Mutating a minibinder against a MarR family regulator

The target is a MarR family winged helix-turn-helix transcriptional regulator from Paraburkholderia.

Target sequence: MNDADCFDASHGFAMRRAARYISKLYERHLKAAALTPTQFAILGRLSGGEKLTFCELADTLLLDRTTLVRAASALRRARLVRAEATGDDARTLHFALTDEGRAAHRAARPLWDAAQQELEREFGRERAQGLRRELLELAKLGRR

Starting binder sequence: MTPQERRIAELLQQIDGVNRAADEGESEELKAEFNRLAEELRQAMGVSENEAQMTAVRAYEEANA

Co-folded model of the target and the binder:
């Protein structure tokens, strides 16, 4: 048995290699907007005007809590998001975009589109869409 | 300072340590440790998870100001 074949056959190894490629692709494109892919995703989720609690934001974006703590801190320090009381429970804060956050997301969207287009050009549009569907199905198994 | 307030301060320091370690490289162990500490923080504070997590966000902001 060849150990190199076990490495290449590993589902986990293959996914980590693909994830590294994807992360670098999106990071490279979003660098001009000074946003990480996680930060862009948070801004995008809030861009429809919805206000979300910490847990709602983490769950809908499938983010680990520690990842969201750090990303939310950075976005608040940059004044791109704010936390505010809404509804009946003043103790529960919701994240919302600031005017600067809306502008930052709008300015970054073409960069995100360019990353999407590069992936589709390099891998194939239908292949990329099919891969995304399978990965989202797999991710549901890890839902907390 | 009450024993409860001291416990909360200790948990926030531990949470901050986990977040700093995660900045250098995330791992499943660090994620699990964060979740455990955050639940203990929630229980010690007697609040919702949302309120406890926002406390952790503010603490991390101050530590990185």
């Amino acid at each position: 048995m060849n150990d190199a074949d076990c490495f290449d056959a590993s589902h986990g190894f293959a996914m980590r290699r693909a994830a590294r490629y994807i992360s670098k692709l999106y990071e490279r494109h979003l660098k001009a907007a000074a946003l990480t892919p996680t930060q862009f995703a948070i801004l995008g989720r809030l861009s429809g005007g919805e206000k979300l609690t910490f847990c709602e934001l983490a769950d809908t974006l499938l983010l680990d809590r520690t990842t969201l703590v750090r990303a939310a801190s950075a976005l608040r320090r940059a004044r791109l998001v704010r936390a505010e009381a809404t509804g009946d429970d003043a103790r529960t804060l919701h994240f919302a975009l600031t005017d600067e956050g809306r502008a930052a997301h709008r300015a970054a969207r073409p960069l995100w589109d360019a990353a999407q287009q590069e992936l589709e050009r390099e891998f194939g549009r239908e292949r990329a869409q099919g891969l995304r569907r399978e990965l989202l199905e797999l991710a549901k198994l890890g839902r907390r | 300072m009450t024993p409860q307030e001291r416990r909360i301060a200790e948990l926030l320091q531990q949470i901050d340590g986990v977040n700093r370690a995660a900045d250098e490289g995330e791992s499943e162990e660090l994620k699990a440790e964060f979740n455990r500490l955050a639940e203990e923080l929630r229980q010690a504070m007697g609040v919702s998870e949302n309120e406890a997590q926002m406390t952790a966000v503010r603490a991390y902001e101050e530590a990185n100001a």

All structures and binding outcomes described here are computed predictions, with no experimental measurements behind them.

The first trial changes binder Glu51 to Tyr. This glutamate, in helix 3, rests against target Arg91. Relative to the starting design, predicted affinity is sharply lowered. The variant cannot be placed reliably on the target, so its contacts are unknown. A negative charge may be useful near Arg91, or the ring may be too bulky.

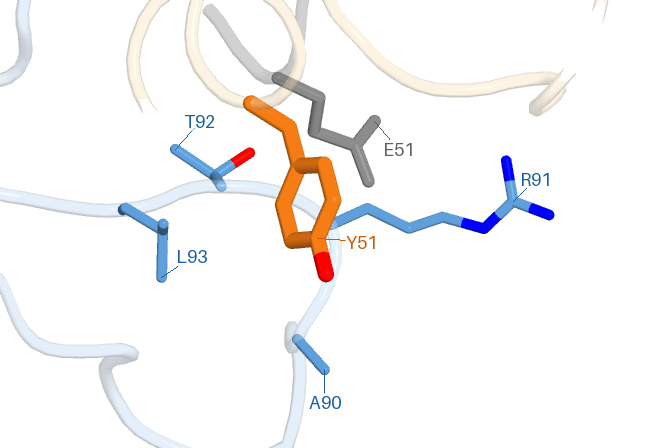
Binder Glu51 to Tyr near target Arg91, with the old side chain gray, the new one orange and target residues blue. Each close-up shows one of several predicted models, with close polar atoms joined by dashes; a bond that most other predictions lack is treated as absent in the text.

The second trial changes binder Asn50 to Tyr. This helix 3 asparagine hydrogen bonds to target Thr53 and to the backbone of Phe54 and Cys55. If the binder takes on this mutation, its engagement will likely be severely impaired. No dependable bound structure emerges. A large ring probably cannot reproduce the bonds that a short polar group makes so close to the target's backbone.

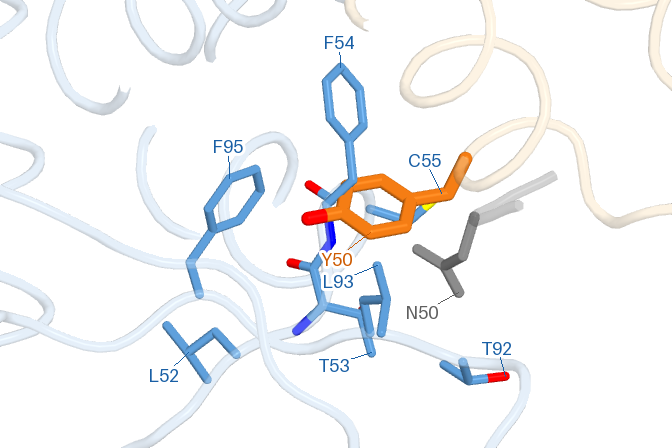
Binder Asn50 to Tyr, overlaid on the earlier pose, beside target Thr53, Phe54 and Cys55.

The third trial combines binder Glu26 to Gln with Asn50 to Met. Asn50 makes the bonds just described, while Glu26, in a loop, hydrogen bonds to target Thr67, pairs with Arg70 and lies near the like-charged Asp64. Predicted binding trails far behind that of the starting design, and the binder's placement is uncertain. Methionine lacks asparagine's amide, a plausible cause, though either mutation could be responsible.

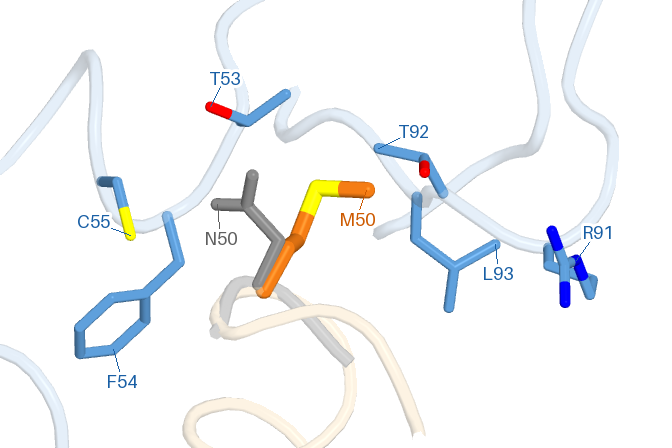
Binder Asn50 to Met, overlaid on the earlier pose, beside target Thr53, Phe54 and Cys55.

The fourth trial changes binder Glu61 to Asp. From helix 3, Glu61 touches target Ser73, Arg76 and Arg77 and forms a salt bridge with Arg76. The mutation is predicted to make the design a much poorer binder, with no well-defined complex. Aspartate keeps the charge but is one carbon shorter, which suggests that reach matters here.

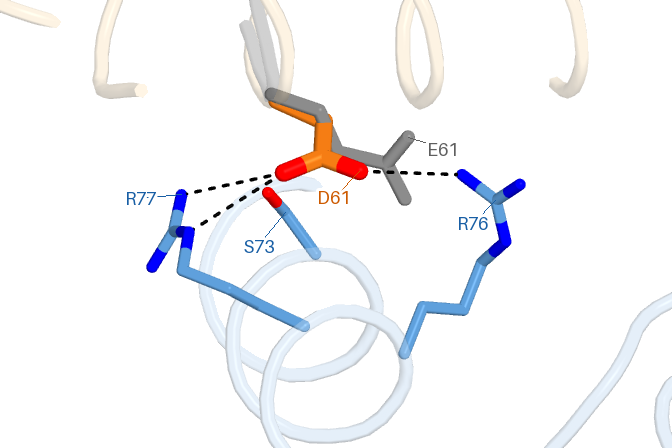
Binder Glu61 to Asp beside target Ser73, Arg76 and Arg77.

The fifth trial pairs binder Glu26 to Leu with Glu49 to Lys. Glu26 bonds with target Thr67 and Arg70, while Glu49, in helix 3, touches target Cys55 and forms a salt bridge with Arg65. Relative to the starting design, computed affinity is greatly lowered, and no trustworthy contacts can be read. Lysine may repel Arg65, but its effect cannot be separated from the leucine's.

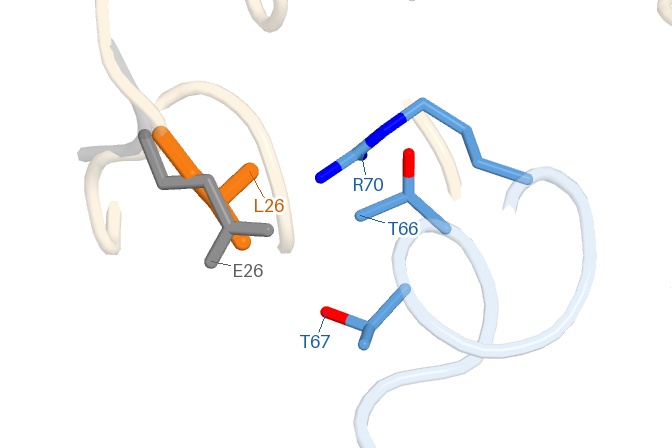
Binder Glu26 to Leu, overlaid on the earlier pose, near target Thr66, Thr67 and Arg70.

The sixth trial changes binder Asp23 to Glu and Gln53 to Met. Asp23, in helix 1, forms a salt bridge with target Arg70, and Gln53, in helix 3, lies against target Phe54 and Arg65. With both mutations, engagement will likely be enhanced, and they are carried forward as the best design so far. Glu23 only grazes Arg70, while Met53 keeps the glutamine's neighbors. Nonpolar methionine plausibly suits the phenyl ring and the arginine's hydrocarbon stem, although neither mutation is tested alone.

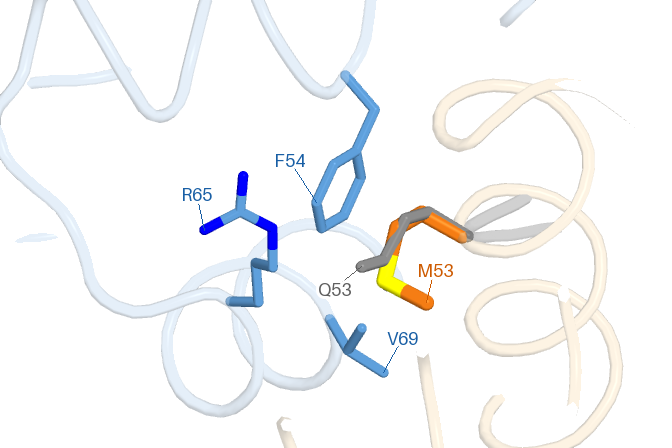
Binder Gln53 to Met beside target Phe54, Arg65 and Val69.

The seventh trial changes binder Ala22 to Leu. This helix 1 alanine scarcely reaches target Thr66 and Arg70. Predicted binding surpasses that of the best design so far, and Leu22 is kept alongside Glu23 and Met53. Leucine settles against both target residues, probably filling space that alanine leaves empty. Binder Glu23, Ala56 and Asn64 also gain contact with target Arg70, Val69 and Arg77, respectively. Binder Glu26 loses its bonds to target Thr67 and Arg70, but escapes the like charge of Asp64.

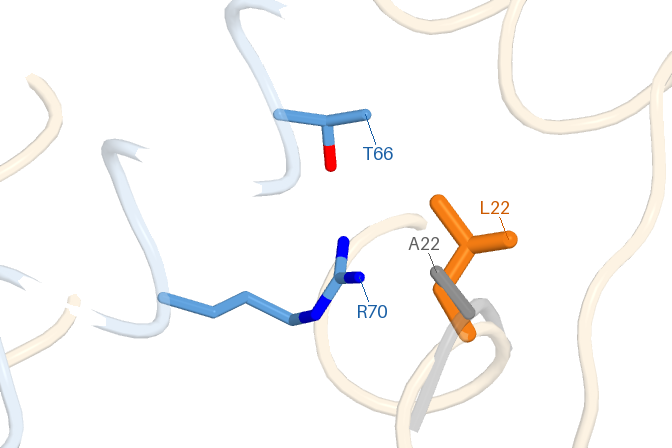
Binder Ala22 to Leu beside target Thr66 and Arg70.

The eighth trial changes binder Val57 to Gly and Glu61 to Gln, both in helix 3. Val57 nestles among target Phe54, Val69 and Ala72, and Glu61 pairs with target Arg76. Relative to the best design so far, the mutations make a poorer predicted binder. Gly57 retains only a backbone hydrogen bond to target Ser73. Gln61 still touches Ser73 and Arg76, but loses the salt bridge and the contact with Arg77. Lost nonpolar packing and lost charge may both contribute, as may glycine's tendency to loosen helices.

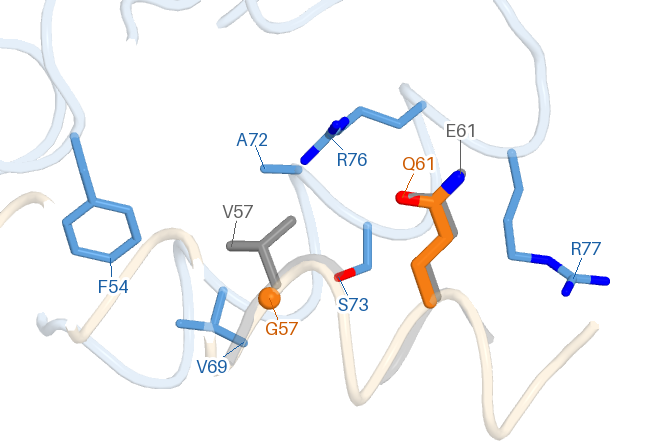
Binder Val57 to Gly and Glu61 to Gln near target Phe54, Val69, Ala72, Ser73 and Arg76.

The ninth trial changes binder Asn64 to Tyr at the end of helix 3, where asparagine leans on target Arg77. Relative to the best design so far, predicted affinity is neither clearly raised nor lowered, so Asn64 stays. Tyrosine meets the same arginine, suggesting that this position has room for a ring but gains little from it.

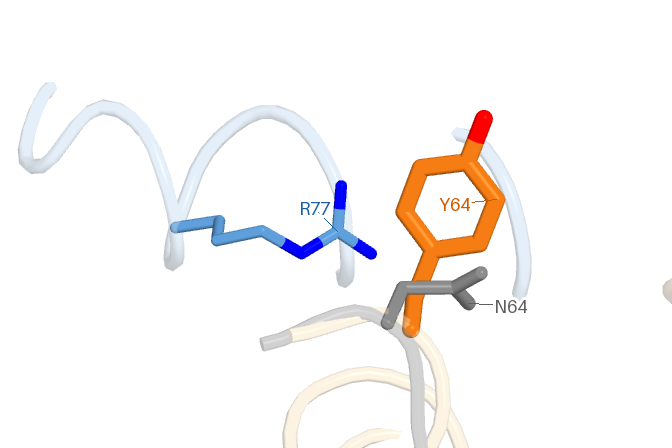
Binder Asn64 to Tyr beside target Arg77.

The tenth trial changes binder Glu49 to Arg and Met53 to Gln. Glu49 pairs with target Arg65, and Met53 touches that arginine and Phe54. If the binder takes on both mutations, its engagement will likely be badly impaired. The bound arrangement is unresolved. A positive charge again faces Arg65 and may be repelled, while restoring glutamine may give up useful packing.

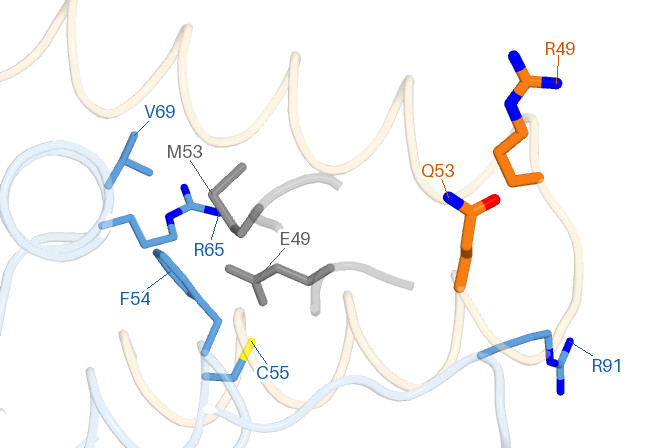
Binder Glu49 to Arg and Met53 to Gln, overlaid on the earlier pose, near target Phe54, Cys55 and Arg65.

The eleventh trial changes binder Asn50 to Asp. In the best design so far, Asn50 touches target Thr53 and hydrogen bonds to the backbone of Phe54 and Leu93. Modelled binding by the variant resembles that of its parent, and Asn50 stays. Aspartate hydrogen bonds to target Thr53 and the backbone of Phe54 and Cys55, and also touches Thr92. Unlike tyrosine or methionine, it is short and polar, which probably explains the tolerance.

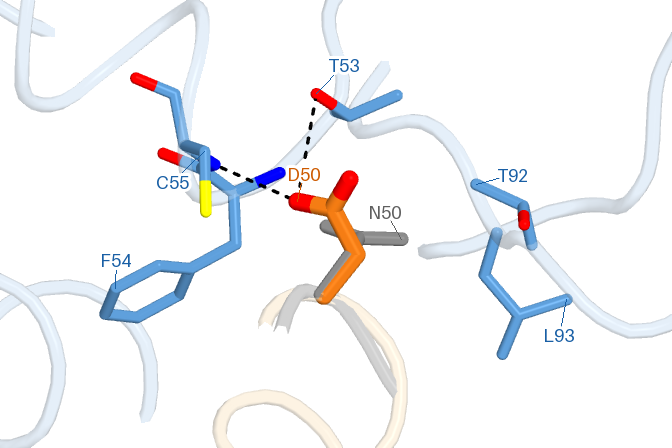
Binder Asn50 to Asp among target Thr53, Phe54, Cys55, Thr92 and Leu93.

The twelfth trial combines binder Leu22 to Tyr with Glu49 to Val. Leu22 lies against target Thr66 and Arg70, and Glu49 meets target Cys55 and Arg65. Relative to the best design so far, the pair is expected to make a far poorer binder. Tyr22 keeps Thr66 and hydrogen bonds to target Asp64, but leaves Arg70. Val49 keeps Cys55 but cannot form the salt bridge. The new hydrogen bond apparently fails to offset the combined losses.

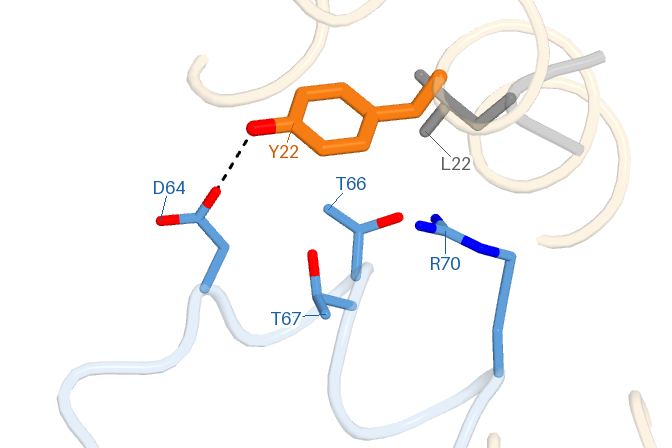
Binder Leu22 to Tyr near target Asp64, Thr66 and Arg70.

The thirteenth trial changes binder Ala38 to Gln, at a helix 2 position with no lasting target contact. Relative to the best design so far, computed affinity is lowered. Glutamine finds no stable partner either. Elsewhere, binder Asn50 gains hydrogen bonds, but binder Leu22 and Glu23 lose target Arg70, and binder Phe34 loses target Val69. The effect may be indirect, since contacts at the mutated position do not explain it.

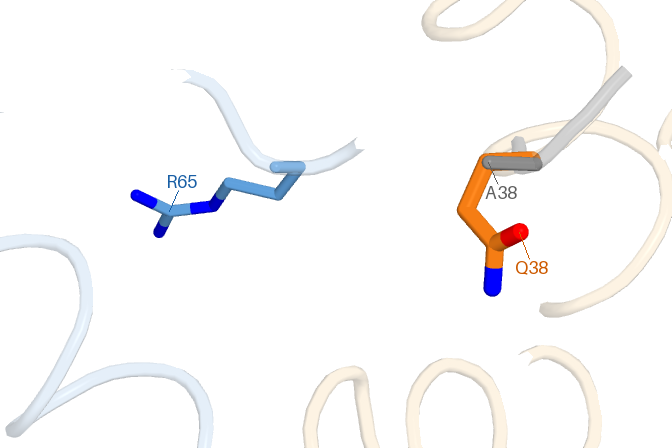
Binder Ala38 to Gln, shown with target Arg65.

The fourteenth trial changes binder Asn19 to Arg. In helix 1, Asn19 hydrogen bonds to target Thr66 and touches Arg70. With this mutation, engagement will likely be strongly impaired. Arg19 holds no consistent contact, and binder Leu22 and Phe34 lose target Arg70 and Val69, respectively. The long, positive side chain gives up the hydrogen bond and is probably unwelcome beside Arg70.

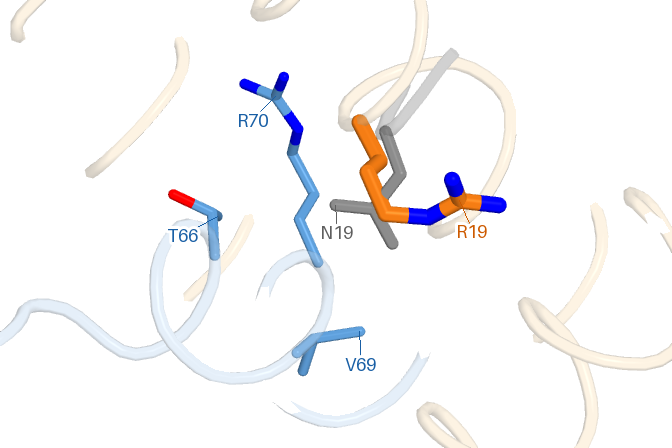
Binder Asn19 to Arg near target Thr66, Val69 and Arg70.

The fifteenth trial changes binder Ala56 to Lys. This helix 3 alanine sits against target Val69. Predicted binding falls far short of that of the best design so far, and no reliable complex is found. A long, charged side chain may fit poorly where a methyl group meets a nonpolar surface.

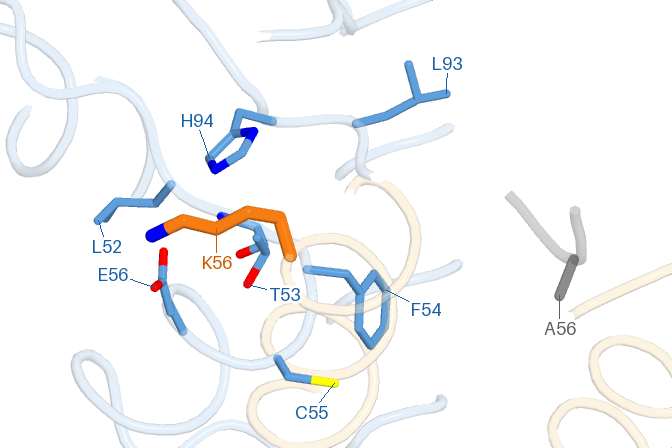
Binder Ala56 to Lys, overlaid on the earlier pose, with target Thr53, Phe54, Cys55 and Leu93.

The sixteenth trial changes binder Glu23 to Trp, where the helix 1 glutamate rests on target Arg70. Relative to the best design so far, this makes a much poorer predicted binder. Tryptophan only brushes Arg70, and binder Leu22, Ala56 and Asn64 lose contacts, although binder Tyr60 gains target Val69. Added bulk may disturb the fit, and the negative charge near Arg70 may be missed.

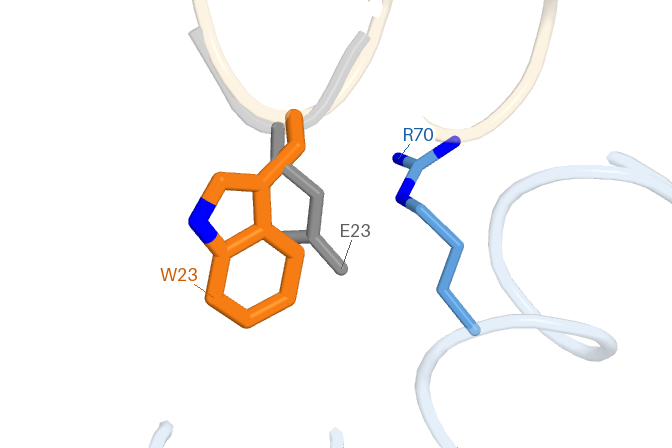
Binder Glu23 to Trp beside target Arg70.

The seventeenth trial changes binder Glu51 to Asp and Glu61 to Leu. Glu51 now only skims target Arg91, while Glu61 keeps its salt bridge with target Arg76. Relative to the best design so far, expected affinity is steeply lowered, and the binder's position is unclear. Losing that salt bridge is a likely cause, in line with the other Glu61 variants, but Asp51 may contribute.

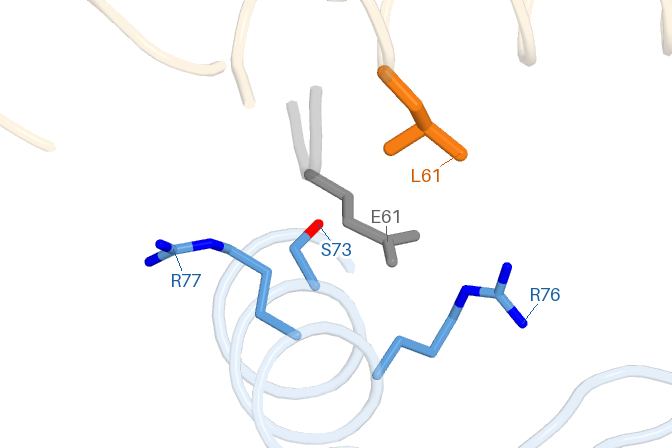
Binder Glu61 to Leu, overlaid on the earlier pose, beside target Ser73, Arg76 and Arg77.

The best design overall comes from the seventh trial and carries Ala22 to Leu, Asp23 to Glu and Gln53 to Met. It is predicted to bind far better than the starting design, with a confidently modelled interface.

Final binder sequence: MTPQERRIAELLQQIDGVNRALEEGESEELKAEFNRLAEELRQAMGVSENEAMMTAVRAYEEANA

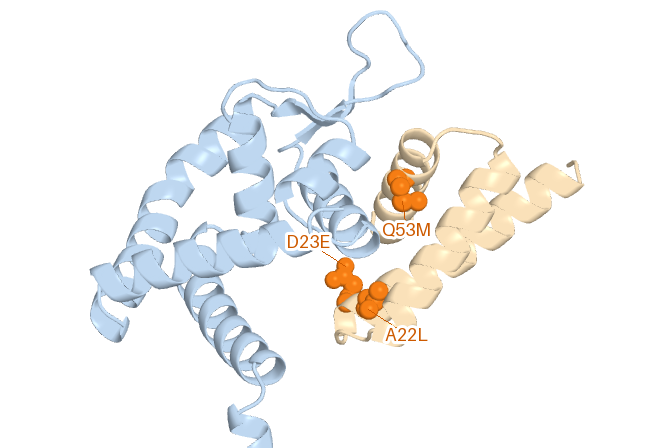
The final complex, with the target pale blue, the binder pale orange and side chains that differ from the start as orange spheres.

The predictions favor a binder whose helix 3 presents a nonpolar face, with Met53, Met54, a small Ala56 and Val57 covering target Phe54, Val69, Ala72, Leu93 and Phe95. On helix 1, they favor leucine at position 22 against target Thr66 and Arg70, flanked by hydrogen-bonding Asn19 and an acidic residue at 23. Binder Lys31, Phe34 and Tyr60 also carry the interface, though like Met54 they are never varied.

Around that face, the predictions favor polar residues of the proper length: asparagine or aspartate at binder position 50 for the target's backbone, and glutamate at 61 to reach target Arg76. Glutamate at 49, opposite target Arg65, also appears useful, although it is changed only alongside other mutations, and binder Glu51 is best retained despite its slight contact. The predictions argue against positive charges at binder positions 19, 49 and 56, large rings at 23, 50 and 51, and glutamine at 38, even though that position makes no lasting contact with the target.